# A nanobody against ribosomal protein uL6

The site on bacterial large ribosomal subunit protein uL6 posed a mixed chemical problem. Nonpolar helix residues lay among amides and an arginine, beside a strand and a partly polar loop. A binder had to bury the greasy surface while compensating any polar groups it took away from water.

Target sequence: MSRIGKKPVVVPKGVTVTIDGSTVTVKGPKGTLTRTFDPRIKISLIEDQIIVERTSEEKEVRALHGTTRALIQNMVTGVSEGFSVTLKIRGVGYRAELKGKDLQMSLGFSHPVVIQSIEGIQFQVPSADTVVVSGIDKQLVTQVAANIRRYRIPDAYKGKGIWYEGEQRPLKPGKAVGKGK

Starting nanobody: EVQLVESGGGLVKPGGSLRLSCAASGFIFIIFTMAWFRQAPGKEREFVSAITSGGSTHYADSVKGRFTISRDNAKNSLYLQMNSLRAEDTAVYYCAAQFLVVSPRGGLGLYLYWGQGTLVTVSS

This is the structural model for those sequences.
């Protein structure tokens, strides 16, 4: 009935895991994360492995089992390696800069977009066209990056906007450009 | 996917009260500034009130003292208590979310997510 349905989470060297009932705390070189999970999922630490087991075969509990294991893996990875997302800004007049710890972007709105820095997130602007969002909480890093990008989703014809690094979208020339050749 | 779902609109007499709710999902609610906007027939959408992630509140002059914005971060919910309602408060009310921008009253384009709206009618 209650069985390991997923691979255990391997705890790398330098990461300390404390489990108190359904509450998991992971501490690593980059910081500490704590989260309490649904008690229908049993979590234990055996040597250097976190074992995640469901207590029933109900559909809801099976879904919670997979989600809990994935979230614990992200916690371990975050405190050991960290997470980052790199964004690329394209377009004439579009640019980014740091304003203290905050991110300021010129994106063609009537005023600059100033994104407030929060605990657990660091912004870096290595160049005016590049923004790096970093932190130990994958969900937070990913959501911060996605919301920044949403201010200017790339245009299909001109490619103006905010791109994930390595993101590929086919661009088509405008009618006048495509026909005037 | 992000969803903002408003409720609590309806018909009320002048001087009456209504409480609007907005249920949010699909994003980390506590890091967003949440706001109410409204749009009366034939008019531009206008700012009503906002509450930042830190709990600071902002109100349009026309509603200050009569409306109270609040949020329940445990329930991912935004509220607007509307008292002493007037005919000019008749509008579709929209829940909106702004990501970590320093100025909550900055233009509509800085609000990334919008609900479908709930109609409030103030009439005899």
């Amino acid at each position: 009935m209650s069985r390991i349905g997923k691979k255990p989470v391997v705890v790398p060297k330098g990461v300390t895991v404390t489990i108190d009932g359904s509450t998991v705390t992971v501490k690593g070189p980059k910081g500490t994360l704590t989260r309490t999970f649904d008690p229908r999922i049993k979590i234990s630490l055996i040597e250097d492995q976190i074992i995640v087991e469901r207590t029933s075969e109900e559909k809801e509990v099976r879904a919670l089992h997979g989600t809990t294991r994935a979230l614990i893996q992200n916690m371990v990875t975050g405190v050991s390696e960290g997470f980052s997302v790199t964004l690329k800004i394209r377009g004439v007049g579009y640019r980014a800069e740091l304003k203290g710890k905050d991110l300021q972007m010129s994106l063609g709105f009537s005023h600059p977009v100033v994104i407030q820095s929060i605990e657990g997130i660091q912004f870096q602007v290595p160049s005016a066209d590049t923004v790096v969002v970093s932190g130990i909480d994958k969900q937070l890093v990913t959501q911060v990056a996605a919301n920044i990008r949403r201010y200017r989703i790339p245009d299909a014809y001109k490619g103006k906007g905010i791109w994930y690094e390595g993101e590929q979208r086919p661009l088509k020339p405008g009618k006048a450009v495509g026909k005037g050749k | 996917e992000v969803q903002l779902v408003e409720s609590g609109g309806g018909l009320v007499k002048p001087g009456g009260s209504l409480r609007l709710s907005c249920a949010a999902s699909g994003f980390i609610f506590i890091i967003f500034t949440m706001a109410w906007f409204r749009q009366a027939p034939g008019k531009e959408r206008e700012f009503v009130s906002a509450i930042t992630s830190g709990g600071s509140t902002h109100y349009a002059d026309s509603v200050k003292g009569r409306f109270t914005i609040s949020r329940d971060n445990a329930k991912n919910s935004l509220y607007l208590q509307m008292n002493s309602l007037r005919a000019e408060d008749t509008a579709v009310y929209y829940c909106a979310a702004q990501f970590l921008v320093v100025s909550p009253r900055g233009g509509l384009g800085l609000y990334l997510y919008w609900g479908q709206g709930t109609l409030v009618t103030v009439s005899s």

All structures and outcomes here were computed, and none was measured experimentally. Numbering runs sequentially along each chain, without an antibody scheme.

Initially, the binder's CDR1 residues Ile28 and Ile31 lay against target Leu140. In CDR3, Phe99 sat between strand and helix, Leu100 and Val102 paired with the strand's backbone, and Leu110, Leu112 and Tyr113 gathered around target Asn147, Arg150 and Tyr151. Each trial modified the template, meaning the best design up to then.

## The helix and neighboring loop

In trial 1, the I28Q and G107N variant was predicted to perform worse against the target than the template. Binder Ile28 had rested on target Leu140 and Gln143, while Gly107 in CDR3 had no stable partner. Glutamine may have been too polar beside the leucine, but the variant could not be placed reliably.

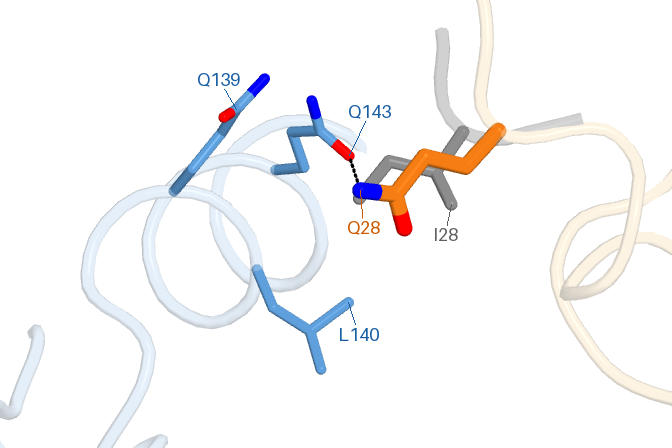
I28Q near target Gln139, Leu140 and Gln143, with the old side chain gray, the new one orange and target residues blue. These views use one predicted model apiece and draw its polar contacts as dashes; a bond that most other predictions lack is treated as absent in the text.

With L110Q and L112E in trial 2, predicted engagement likely faded. Both binder leucines had leaned on target Tyr151, with Leu110 also reaching target Val113. No dependable binding mode emerged, and I suspect that polar replacements covered the aromatic ring poorly.

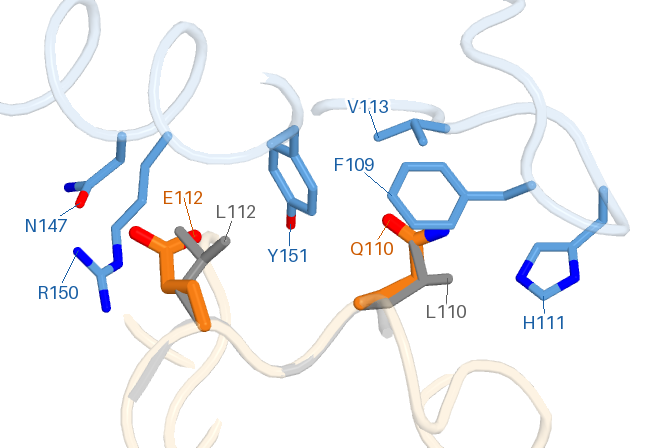
L110Q and L112E, overlaid on the earlier pose, with target Phe109, His111, Val113, Asn147, Arg150 and Tyr151.

Per the model, I28M and G109E in trial 3 probably boosted affinity, and both entered the template. Binder Met28 kept the packing on target Leu140 and Gln143 and added Gln139. Where binder Gly109 had only grazed target Phe109, glutamate lay against the ring and hydrogen-bonded to target Ser110, including its backbone. Either substitution could have supplied the gain.

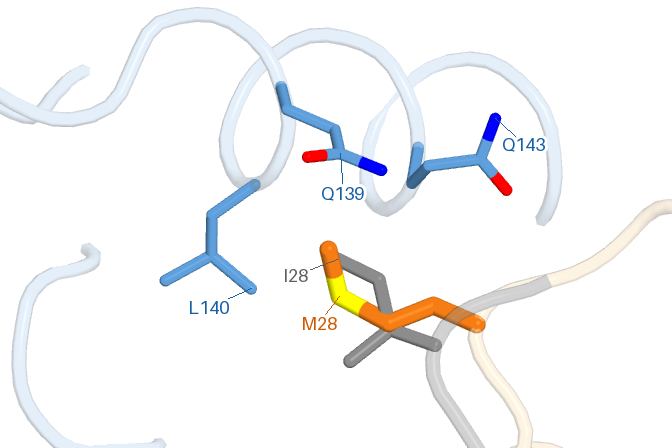
I28M with target Gln139, Leu140 and Gln143.

For predicted binding, L110H and Y113A in trial 4 were very harmful. Binder Leu110 had bridged target Phe109 and Tyr151, and binder Tyr113 had hydrogen-bonded to target Asn147 and Arg150. The variant found no convincing placement. Alanine could not reproduce the tyrosine's side-chain contacts, and histidine may have fitted badly between the rings.

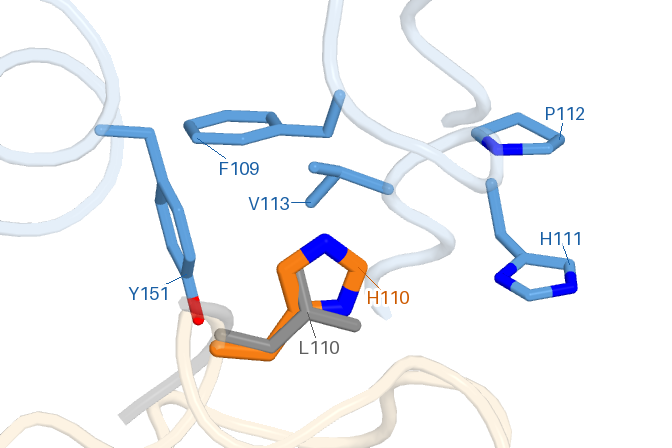
L110H with target Phe109, His111, Pro112, Val113 and Tyr151.

## The strand edge and adjoining helix face

Within the binder, I30S, Q98K and V102I in trial 5 left predicted affinity about the same and were not kept. Binder Ile102 paired with the backbone of target Val114 and extended its packing to Gln116, without evident benefit. Binder position 30 still lacked a stable contact, and position 98 still only brushed target Tyr151.

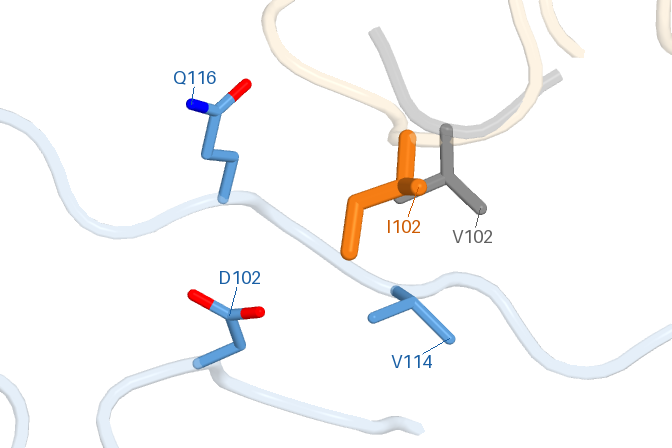
V102I with target Asp102, Val114 and Gln116.

M28I, F32Y and E109G in trial 6 were predicted to reduce affinity sharply compared with the template. This amounted to the starting sequence plus F32Y, yet it no longer docked reliably. Binder Phe32 had lain against target Asn147, so the added hydroxyl may have been unwelcome there, compounding the reversal of trial 3.

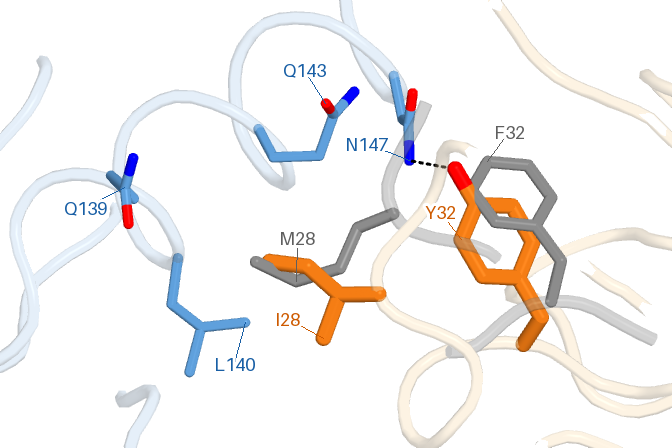
M28I and F32Y with target Gln139, Leu140, Gln143 and Asn147.

The F27I, F32D and F99A variant of trial 7 performed worse in the model. Binder Ala99 lost the phenyl ring's contacts with target Ile115 and Val144, and binder Asp32 left target Asn147. The nanobody shifted, bringing its Ile27 onto target Gln143 and its Phe29 onto Leu140 in place of Met28 and Ile31. These new contacts apparently could not repay the lost packing.

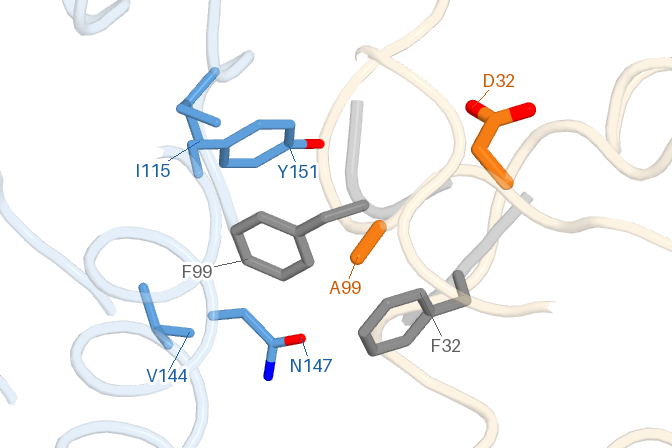
F99A and F32D with target Ile115, Val144, Asn147 and Tyr151.

With M28T, F99Y and L100W in trial 8, modelled engagement likely fell steeply. Binder Phe99 and Leu100 had shared target Ile115, so larger rings may have crowded that surface, while threonine shortened the reach of binder position 28 along the helix. There was no trustworthy structure against which to check either idea.

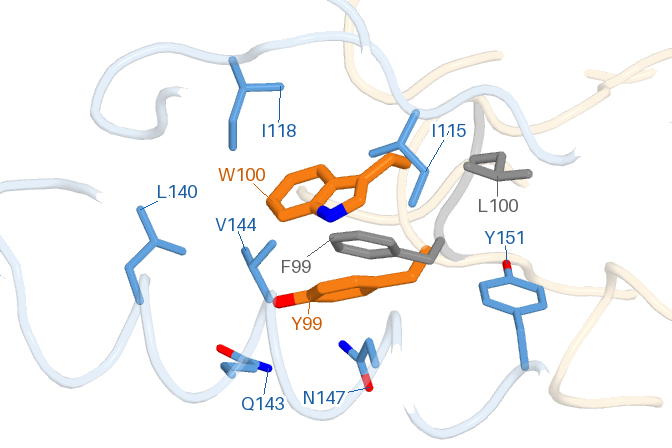
F99Y and L100W with target Ile115, Ile118, Leu140, Gln143, Val144, Asn147 and Tyr151.

## The two flanks of the strand

Per the model, I31L, P104G and G107H in trial 9 probably raised affinity, and all were carried forward. Binder Leu31 stayed on target Leu140, and binder His107 gained packing and a hydrogen bond with target His111, although binder Met28 slipped off Gln139. Gly104 had no stable partner but may have relaxed CDR3. The histidine was a plausible contributor, though never tested alone.

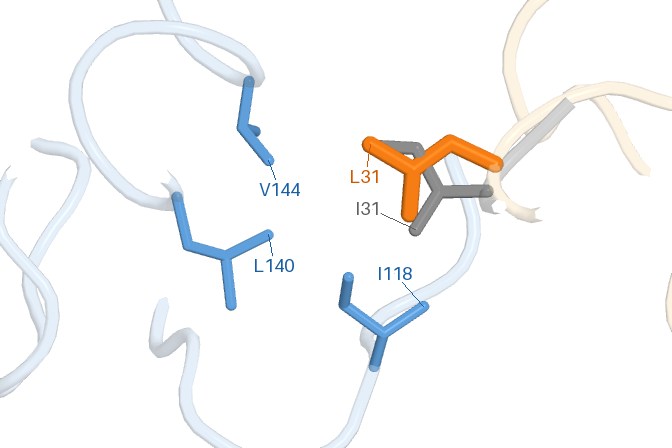
I31L with target Ile118, Leu140 and Val144.

For computed binding, L31W, S103F and E109N in trial 10 were harmful. Binder Trp31 spread from target Leu140 onto Ile118, Gln143 and Val144, but its CDR1 neighbors Met28 and Phe32 lost helix contacts. In CDR3, Asn109 lacked the hydrogen bonds to target Ser110, and Phe103 found no lasting partner. The tryptophan's wider footprint seemingly did not offset these losses.

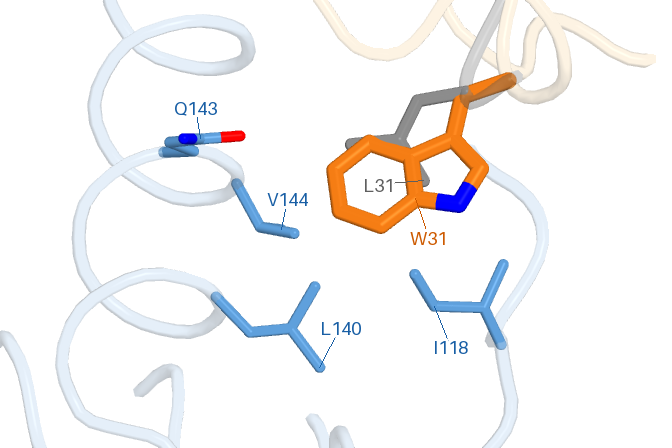
L31W with target Ile118, Leu140, Gln143 and Val144.

The F32N and L100H substitutions in trial 11 decreased the binder's predicted affinity. Binder His100 kept the backbone pairing with target Gln116 but lost Ile115, and binder Asn32 no longer held target Asn147. The backbone bond from binder Phe99 to target Tyr151 also disappeared. Strand pairing therefore seemed insufficient without the surrounding packing.

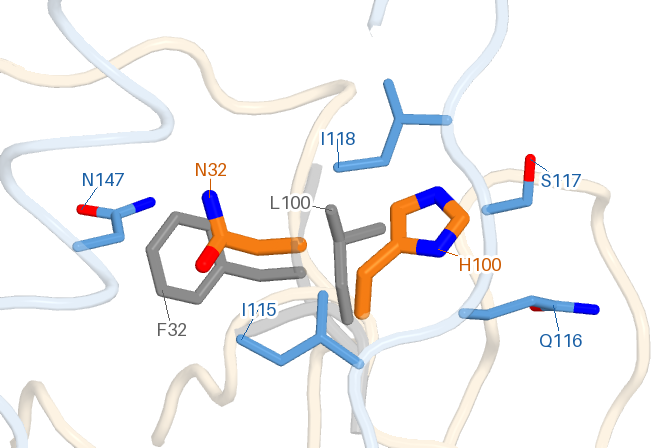
L100H and F32N with target Ile115, Gln116, Ser117, Ile118 and Asn147.

## The loop and the end of the helix

Compared with the template, M28I, Q98K and E109P in trial 12 were predicted to reduce affinity. Binder Ile28 touched target Gln139 and Gln143, and binder Lys98 remained peripheral. Proline still met target Phe109 but could not replace the glutamate's hydrogen bonds to target Ser110, the most visible candidate for the decline.

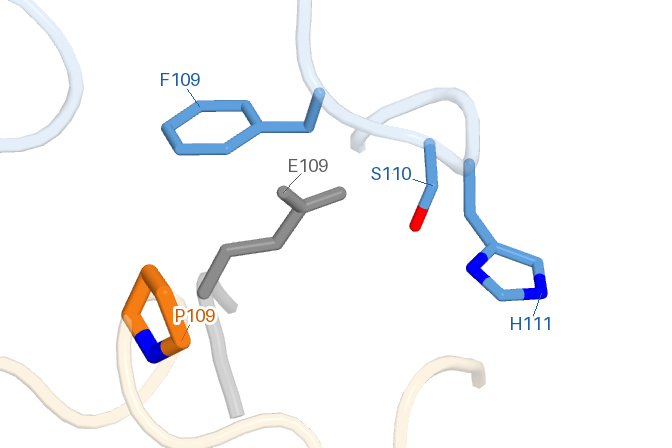
E109P with target Phe109, Ser110 and His111.

Against the target, the E109W, L112I and Y113D variant of trial 13 was computed to perform worse. Binder Asp113 traded packing on target Arg150 for a salt bridge, and binder Ile112 added a backbone bond to that arginine. However, binder Trp109 covered target Ser110 without hydrogen bonding, and binder Leu110 lost target Phe109. Salt bridges carry a desolvation cost, which may have limited the compensation.

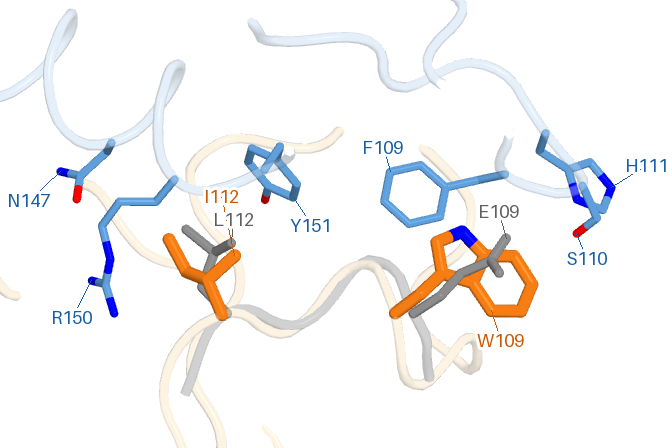
E109W and L112I with target Phe109, Ser110, His111, Asn147, Arg150 and Tyr151.

With F99S and E109Y in trial 14, predicted engagement likely weakened greatly, and the complex could not be modelled with confidence. Binder Phe99 had contacted target Ile115, Val144, Asn147 and Tyr151, a surface too broad for serine. Removing the glutamate that held target Ser110 probably undermined another anchor as well.

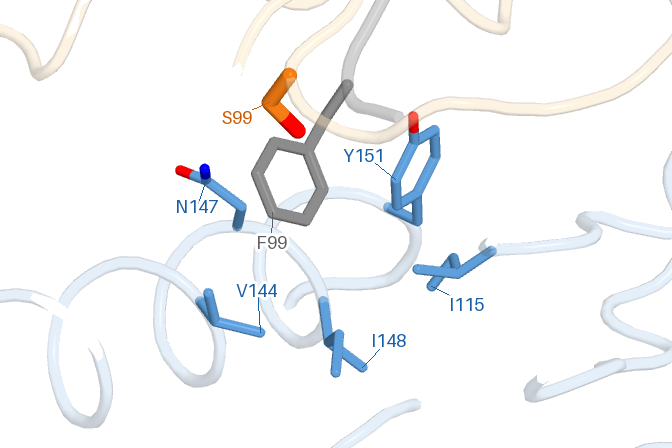
F99S with target Ile115, Val144, Asn147, Ile148 and Tyr151.

## Along CDR3

Per the model, Q98K and S103G in trial 15 probably improved affinity, and both joined the template. Neither residue made more than glancing contact, so direct interactions did not explain the result. Glycine may have let CDR3 resettle: binder Val101 reached target Val113, while binder Leu110 and the Gly104 backbone engaged target His111. Some contacts lapsed, including the hydrogen bond from binder His107.

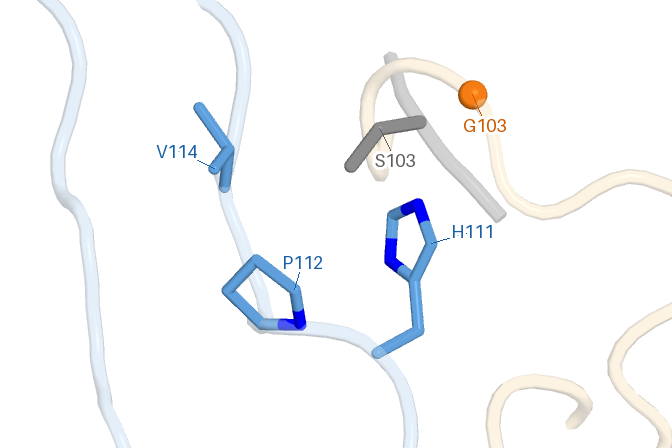
S103G with target His111, Pro112 and Val114.

For predicted binding, I30S, V102I and L112H in trial 16 were beneficial and were retained. Binder His112 preserved the packing on target Arg150 and Tyr151 and added contact with Asn147, including a hydrogen bond to its backbone. Binder Ile102 matched the valine's contacts, and Ser30 remained unengaged. Their neutral showing in trial 5 pointed toward the histidine, although the background had changed.

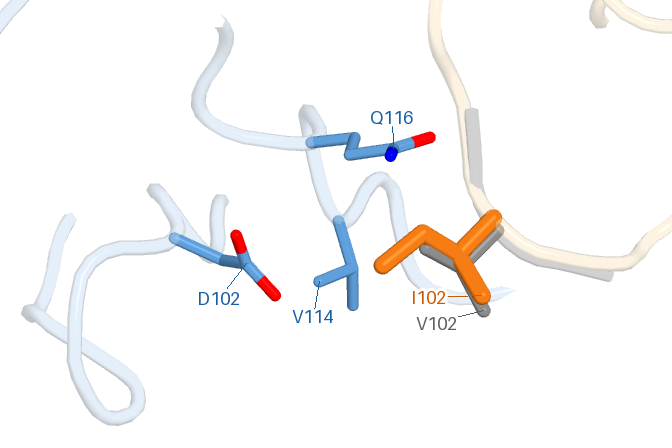
V102I with target Asp102, Val114 and Gln116.

## What the site asks of a binder

The trial 16 design was the best overall, with far better predicted binding than the start. It carried I28M, I30S, I31L, Q98K, V102I, S103G, P104G, G107H, G109E and L112H.

Final sequence: EVQLVESGGGLVKPGGSLRLSCAASGFMFSLFTMAWFRQAPGKEREFVSAITSGGSTHYADSVKGRFTISRDNAKNSLYLQMNSLRAEDTAVYYCAAKFLVIGGRGHLELYHYWGQGTLVTVSS

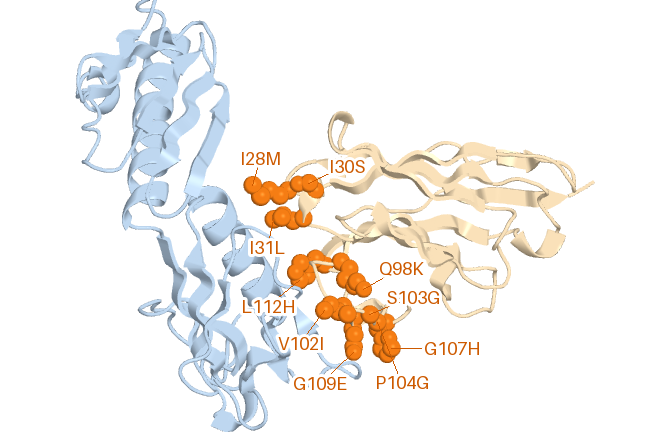
The final complex, with the target pale blue, the binder pale orange and side chains that differ from the start as orange spheres.

The predictions favored a nonpolar center, with binder Phe99 over target Ile115 and Val144, and aliphatic residues at binder positions 100 and 102 pairing through their backbones with the strand. Along the helix, they favored Met28, Leu31 and Phe32 in CDR1.

Around that center, the preferred designs combined packing with hydrogen bonds, from binder Glu109 to target Ser110 and from binder His112 to target Asn147. They also kept Leu110 and Tyr113 in CDR3, with a glycine-rich stretch beside target His111.

Because substitutions came in groups, the cautions are provisional. The predictions disfavored variants that replaced binder Phe32 or Phe99, made Leu110 polar, put tryptophan at 31 or 100, or gave up the glutamate at 109, even where new contacts appeared in exchange.